Researcher: The target is H-NS/StpA-binding protein 2 from Edwardsiella: MSTIEFLHKFRKVNNSESLEKLFDHLNYSLHDEKEIINMYRAADHRRAELVSGGQLFDLGCVPKEIWHYVV

The starting nanobody, numbered sequentially along its chain, is: QVQLVESGGGLVQAGGSLRLSCAASERTFRFRAMGWFRQAPGKEREFVAAIGWDGDITDYADSVKGRFTISRDNNKNTISLQMNSLKPEDTAVYYCAASKFTGVLRGEGSYDHWGQGTQVTVSS

Folding the sequences together gives this model.
Amino acid sequence: MSTIEFLHKFRKVNNSESLEKLFDHLNYSLHDEKEIINMYRAADHRRAELVSGGQLFDLGCVPKEIWHYVV
Amino acid sequence: QVQLVESGGGLVQAGGSLRLSCAASERTFRFRAMGWFRQAPGKEREFVAAIGWDGDITDYADSVKGRFTISRDNNKNTISLQMNSLKPEDTAVYYCAASKFTGVLRGEGSYDHWGQGTQVTVSS
């Protein structure tokens, strides 16, 4: 599963609590290193989207200033 | 159970050097940014240094820049902090931390796993 495919899964939830539950489940269940880093990158991206009030960004297009608010 | 274990702390004279190490037991920590924080008595815990998941990007607090170097060994699942030109002001408990993110961030809130800490004491 690619980064964009994981991002689509994460976009099916709309709050940080649900996102972190899905992330924790995937982190426990995934074993392939390529899938794990792809999932982590998608989670990073989705966390930034949720902090921005749910605004969607293309992969690699999150503005630098947004990362200051991701905690 | 996830565990981060720091080592390498101790007593050193001002101007001396120490090397801290942090061993991660959880296999997925290799995909996380890792950081060092420190807390002196009576002070809030502060950011020291961080390194991204692949080692490409590093960040340092201004107070340690040029003196401290963070590094990681992805094969051993460890991170290290080389501390040179130590000052009495560097005296603190040093904590290893794992970020939720692959990339470096300074805020404590981005780190969800913490070691128990190792004492560094710098005498004048």

Modeller: All structures and binding effects here are computed predictions, not experimental measurements.

Researcher: What does K100I do in the binder's CDR3?

Modeller: It is expected to reduce affinity. K100 hydrogen-bonds through its backbone to target R47, and the candidate has no reliable pose. Isoleucine retains that backbone, so lysine's charge or flexibility may matter. The starting design remains the template, the best so far.

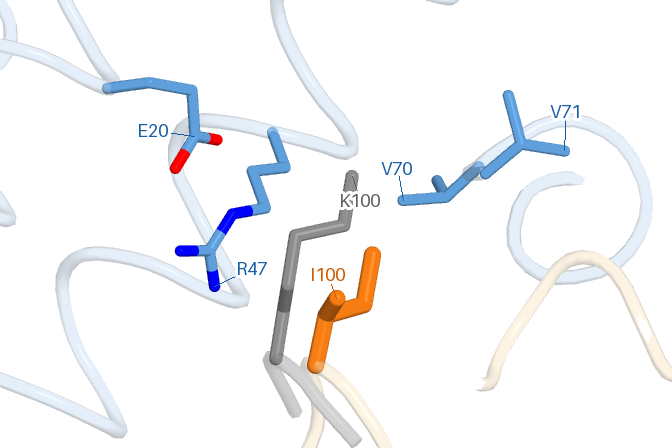
Binder K100I, with the old side chain gray, the new one orange, and target E20, R47, V70 and V71 blue. Dashes in these pictures mark polar contacts in a single prediction; the text follows the consensus of the predictions, so the two can differ.

Researcher: And F101I, next door?

Modeller: Predicted affinity is essentially unchanged. Phenylalanine rests against target D44, R47 and V70, while isoleucine reaches only D44. The contacts don't explain this tolerance. The template keeps F101.

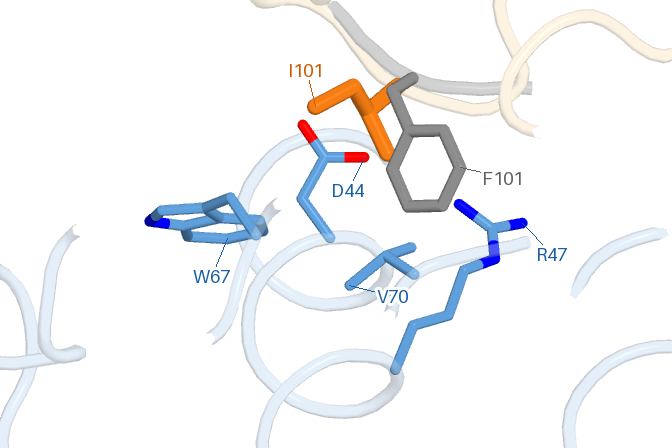
Binder F101I with target D44, R47, W67 and V70.

Researcher: What about R32L with A33G in CDR1?

Modeller: The pair is expected to reduce affinity and is dropped. R32 lies against target Y40, A33 has no consistent contact, and the candidate cannot be placed confidently. Losing arginine's packing or loosening the loop with glycine could be responsible.

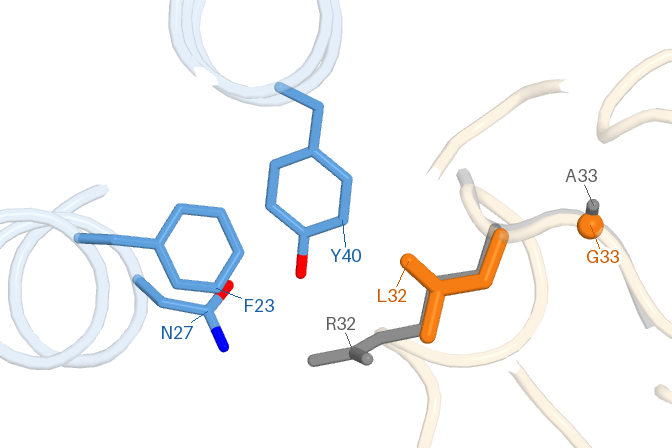
Binder R32L and A33G with target F23, N27 and Y40.

Researcher: How does G109D fare in CDR3?

Modeller: Reduced affinity is expected, so glycine stays. It only grazes target V71, and the candidate's pose is uncertain. The loop may need glycine's flexibility or poorly tolerate a negative charge.

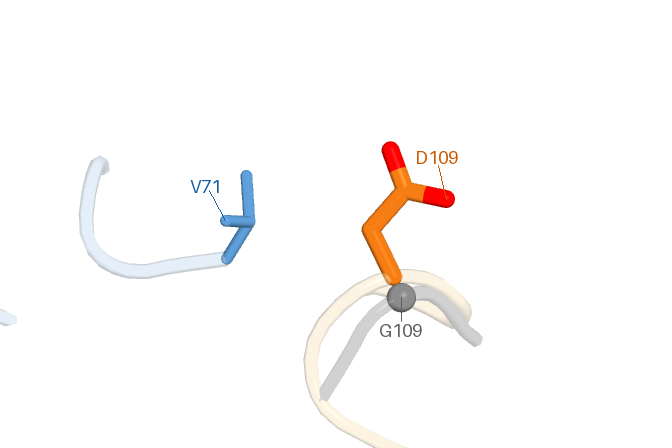
Binder G109D with target V71.

Researcher: And G103I, in the same loop?

Modeller: This replacement is expected to enhance affinity greatly. Glycine merely brushes target D44, whereas isoleucine sits against target W67, probably covering part of its aromatic ring with a hydrophobic side chain. This candidate becomes the template.

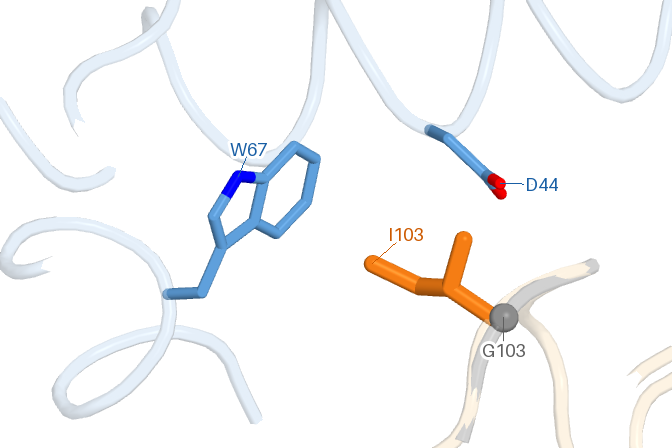
Binder G103I with target D44 and W67.

Researcher: What does F101D do on that template?

Modeller: It is expected to reduce affinity sharply and is discarded. F101 now nestles among target D44, R47, W67 and V70, while aspartate yields no dependable pose. It likely sacrifices nonpolar packing and brings a repelling charge toward D44.

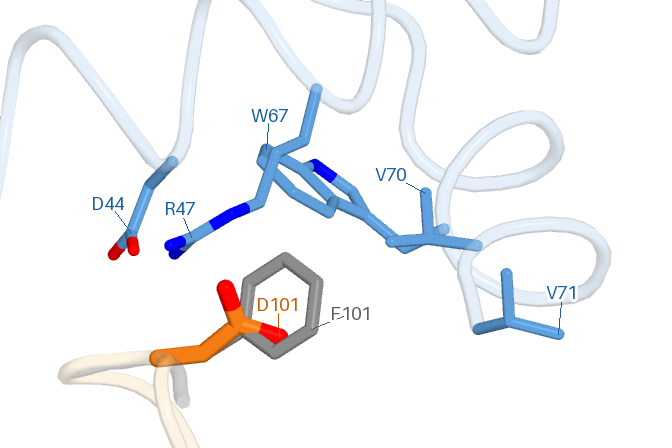
Binder F101D laid onto the earlier design's pose, with target D44, R47, W67 and V70.

Researcher: What about L105S in CDR3?

Modeller: Expected affinity holds level, and the template keeps leucine. L105 contacts target V70, while serine contacts target V71. Binder I103 also reaches V71, and binder R27 gains a hydrogen bond to the backbone of target Y28. A large hydrophobic side chain seems optional here.

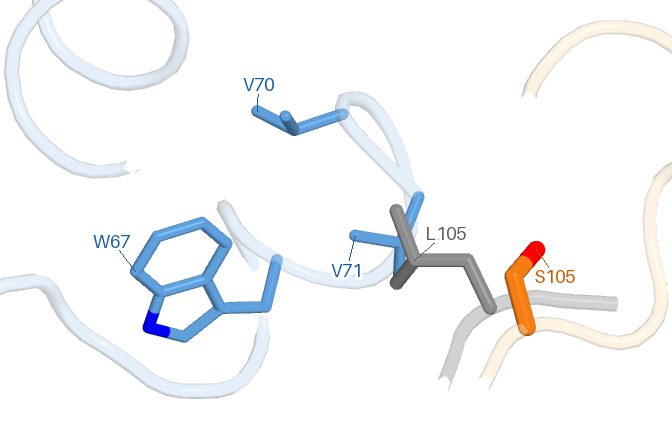
Binder L105S with target W67, V70 and V71.

Researcher: Suppose F101I comes with S110N, also in CDR3?

Modeller: A large reduction in affinity is expected, so neither is kept. Isoleucine retains target D44 and W67 but loses R47 and V70. S110 skims target V71, whereas asparagine hydrogen-bonds to V70's backbone. Binder L105 gains contact with W67, but binder R27 and T28 lose hydrogen bonds to target L30 and Y40. Since F101I alone is neutral on the starting design, the cost could reflect S110N, the changed template or the combination.

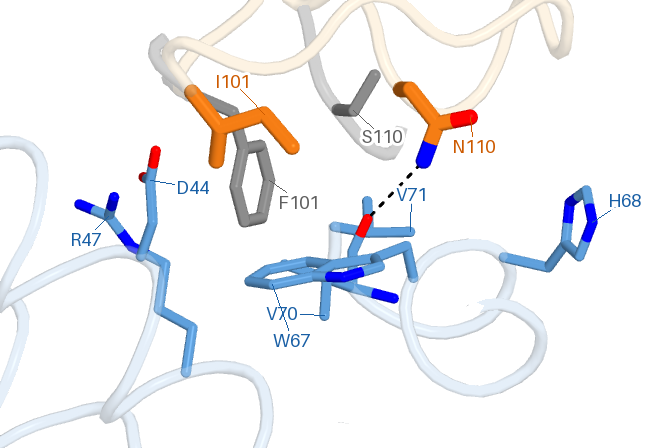
Binder F101I and S110N with target D44, R47, W67, V70 and V71.

Researcher: How about T102D with S110Y in CDR3?

Modeller: Together they are expected to reduce affinity, and the template stands. T102 lies against target Y40 and D44, hydrogen-bonding to D44 through both backbone and side chain. Aspartate instead forms a salt bridge with target R41 in a shifted pose, as does binder D54. Y110 engages target K64, W67 and H68, but binder R27 and T28 again lose their hydrogen bonds. The new contacts apparently cannot make up for the old.

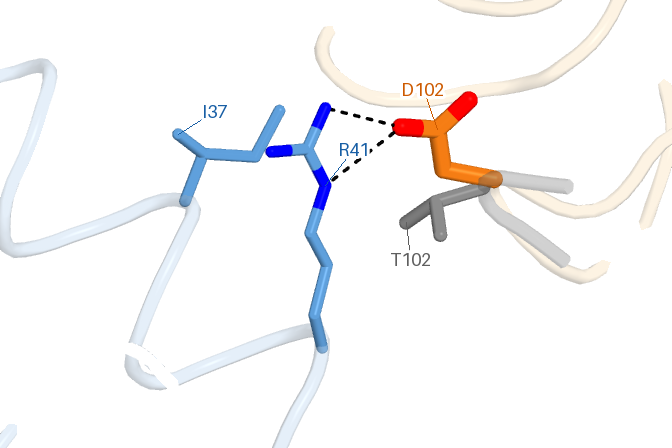
Binder T102D with target I37 and R41, the old binder laid onto the new pose.

Researcher: And S110Y with I103L?

Modeller: This candidate is expected to reduce affinity substantially and is set aside. Leucine still meets target W67. Tyrosine trades serine's faint contact for packing against target V70 and hydrogen bonds to the backbones of target W67 and H68. Binder T102 loses its packing against target D44, but the contacts hardly explain so large a drop, and neither replacement is isolated.

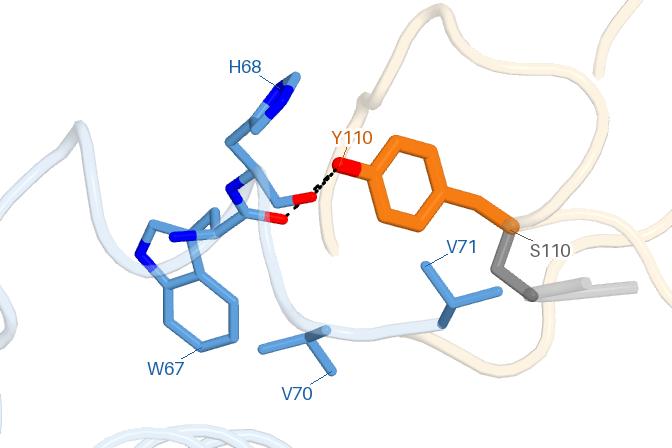
Binder S110Y with target W67, H68, V70 and V71.

Researcher: What happens with K100E?

Modeller: Affinity is expected to be greatly reduced, so lysine stays. Its backbone bond to target R47 gives way to an unresolved pose. Alongside K100I, this suggests that positive charge suits the position, and glutamate may also repel R47.

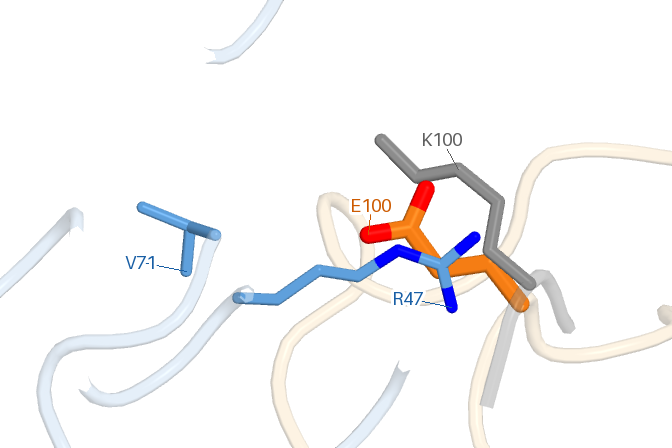
Binder K100E with target R47 and V71.

Researcher: What about R30K in CDR1 with F101M in CDR3?

Modeller: They are expected to enhance affinity, and both enter the template. Lysine preserves arginine's salt bridge to target E33 and adds packing against it. Methionine keeps phenylalanine's contacts with target D44, R47, W67 and V70, perhaps fitting more easily through its flexibility. Binder R27 also gains a hydrogen bond to target Y28's backbone. Neither replacement can be credited alone.

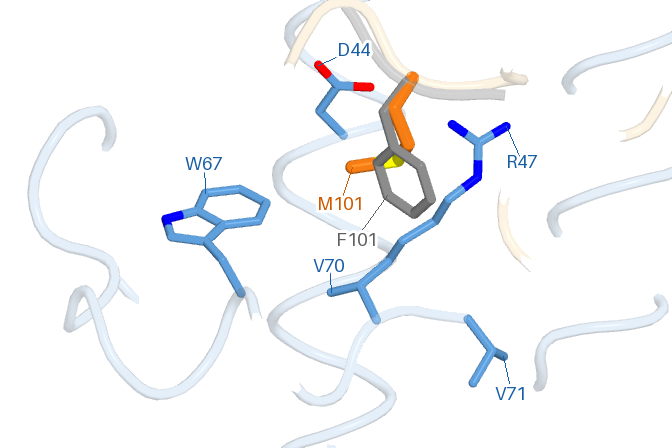
Binder F101M with target D44, R47, W67 and V70.

Researcher: How does M101I with T102N compare?

Modeller: It is expected to reduce affinity markedly, leaving the template as it is. With no trustworthy pose, the new contacts are unknown. Shorter, branched isoleucine may lack methionine's reach, or asparagine may disturb threonine's hydrogen bonds to target D44.

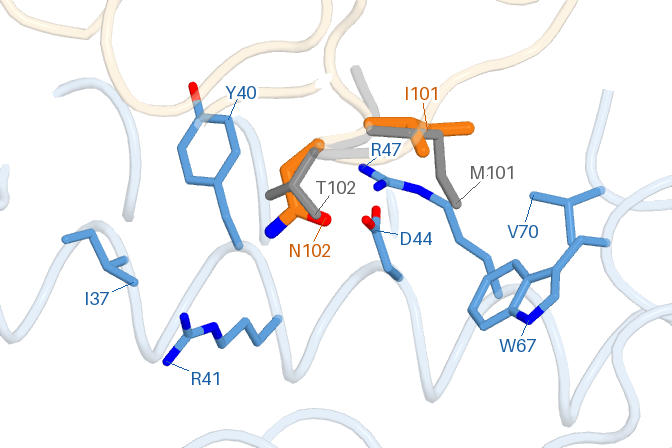
Binder M101I and T102N with target Y40, D44, R47, W67 and V70.

Researcher: And T28V with F31I in CDR1?

Modeller: Strongly reduced affinity is expected, and neither carries forward. T28 hydrogen-bonds to target N27 and Y40, while F31 lies across target E33, I36, I37 and Y40. The candidate has no convincing pose. Valine lacks the hydroxyl and isoleucine the broad ring, and either loss could matter.

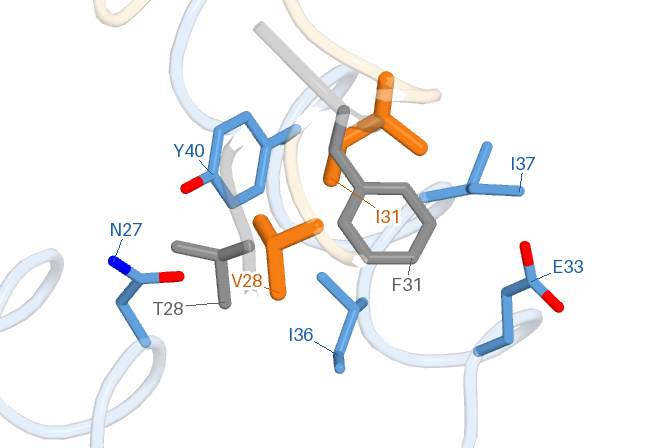
Binder T28V and F31I with target N27, E33, I36, I37 and Y40.

Researcher: What does L105D do?

Modeller: Aspartate is expected to reduce affinity, so leucine remains. In this template L105 leans on target W67 and V70, whereas aspartate scarcely reaches V70. Since serine is tolerated on an earlier template, charge beside this nonpolar patch is a likelier cause than smaller size.

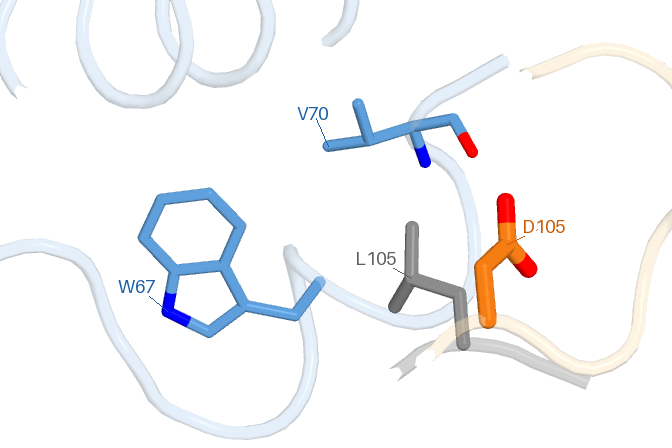
Binder L105D with target W67 and V70.

Researcher: And T102S?

Modeller: Little change in affinity is expected, and the template keeps threonine. Serine gives up packing against target Y40 and D44 but preserves the backbone and side-chain hydrogen bonds to D44. The hydroxyl thus appears more important than the methyl group.

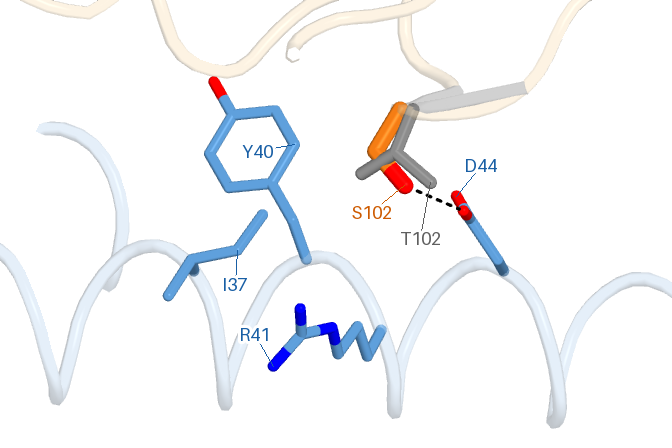
Binder T102S with target I37, Y40, R41 and D44.

Researcher: Which design is best overall?

Modeller: The template carrying R30K, F101M and G103I is expected to have greatly enhanced affinity over the start, with moderate confidence in its modelled interface. Its sequence is: QVQLVESGGGLVQAGGSLRLSCAASERTFKFRAMGWFRQAPGKEREFVAAIGWDGDITDYADSVKGRFTISRDNNKNTISLQMNSLKPEDTAVYYCAASKMTIVLRGEGSYDHWGQGTQVTVSS

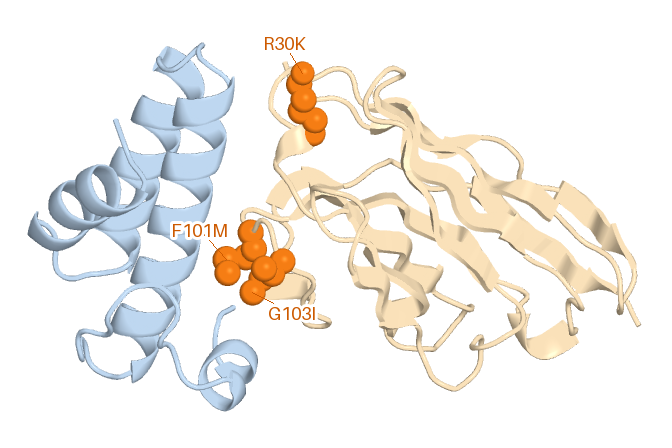
The final complex, with the target pale blue, the binder pale orange and side chains that differ from the start as orange spheres.

Researcher: What does this target want from a binder?

Modeller: In CDR3, the predictions favor hydrophobic packing around target W67 and V70, from isoleucine at binder position 103 and a long nonpolar side chain, methionine or phenylalanine, at 101. They also favor lysine at 100 and a small hydroxyl-bearing residue at 102 to hydrogen-bond with target D44. In CDR1, they favor a positive residue at 30 facing target E33, and keeping binder T28, F31 and R32 around target Y40, though that evidence comes from paired replacements.

They disfavor acidic residues at binder positions 100, 101, 105 and 109, and possibly 102. Larger side chains at 110 call for caution too: they add contacts, yet every paired candidate carrying one has reduced predicted affinity.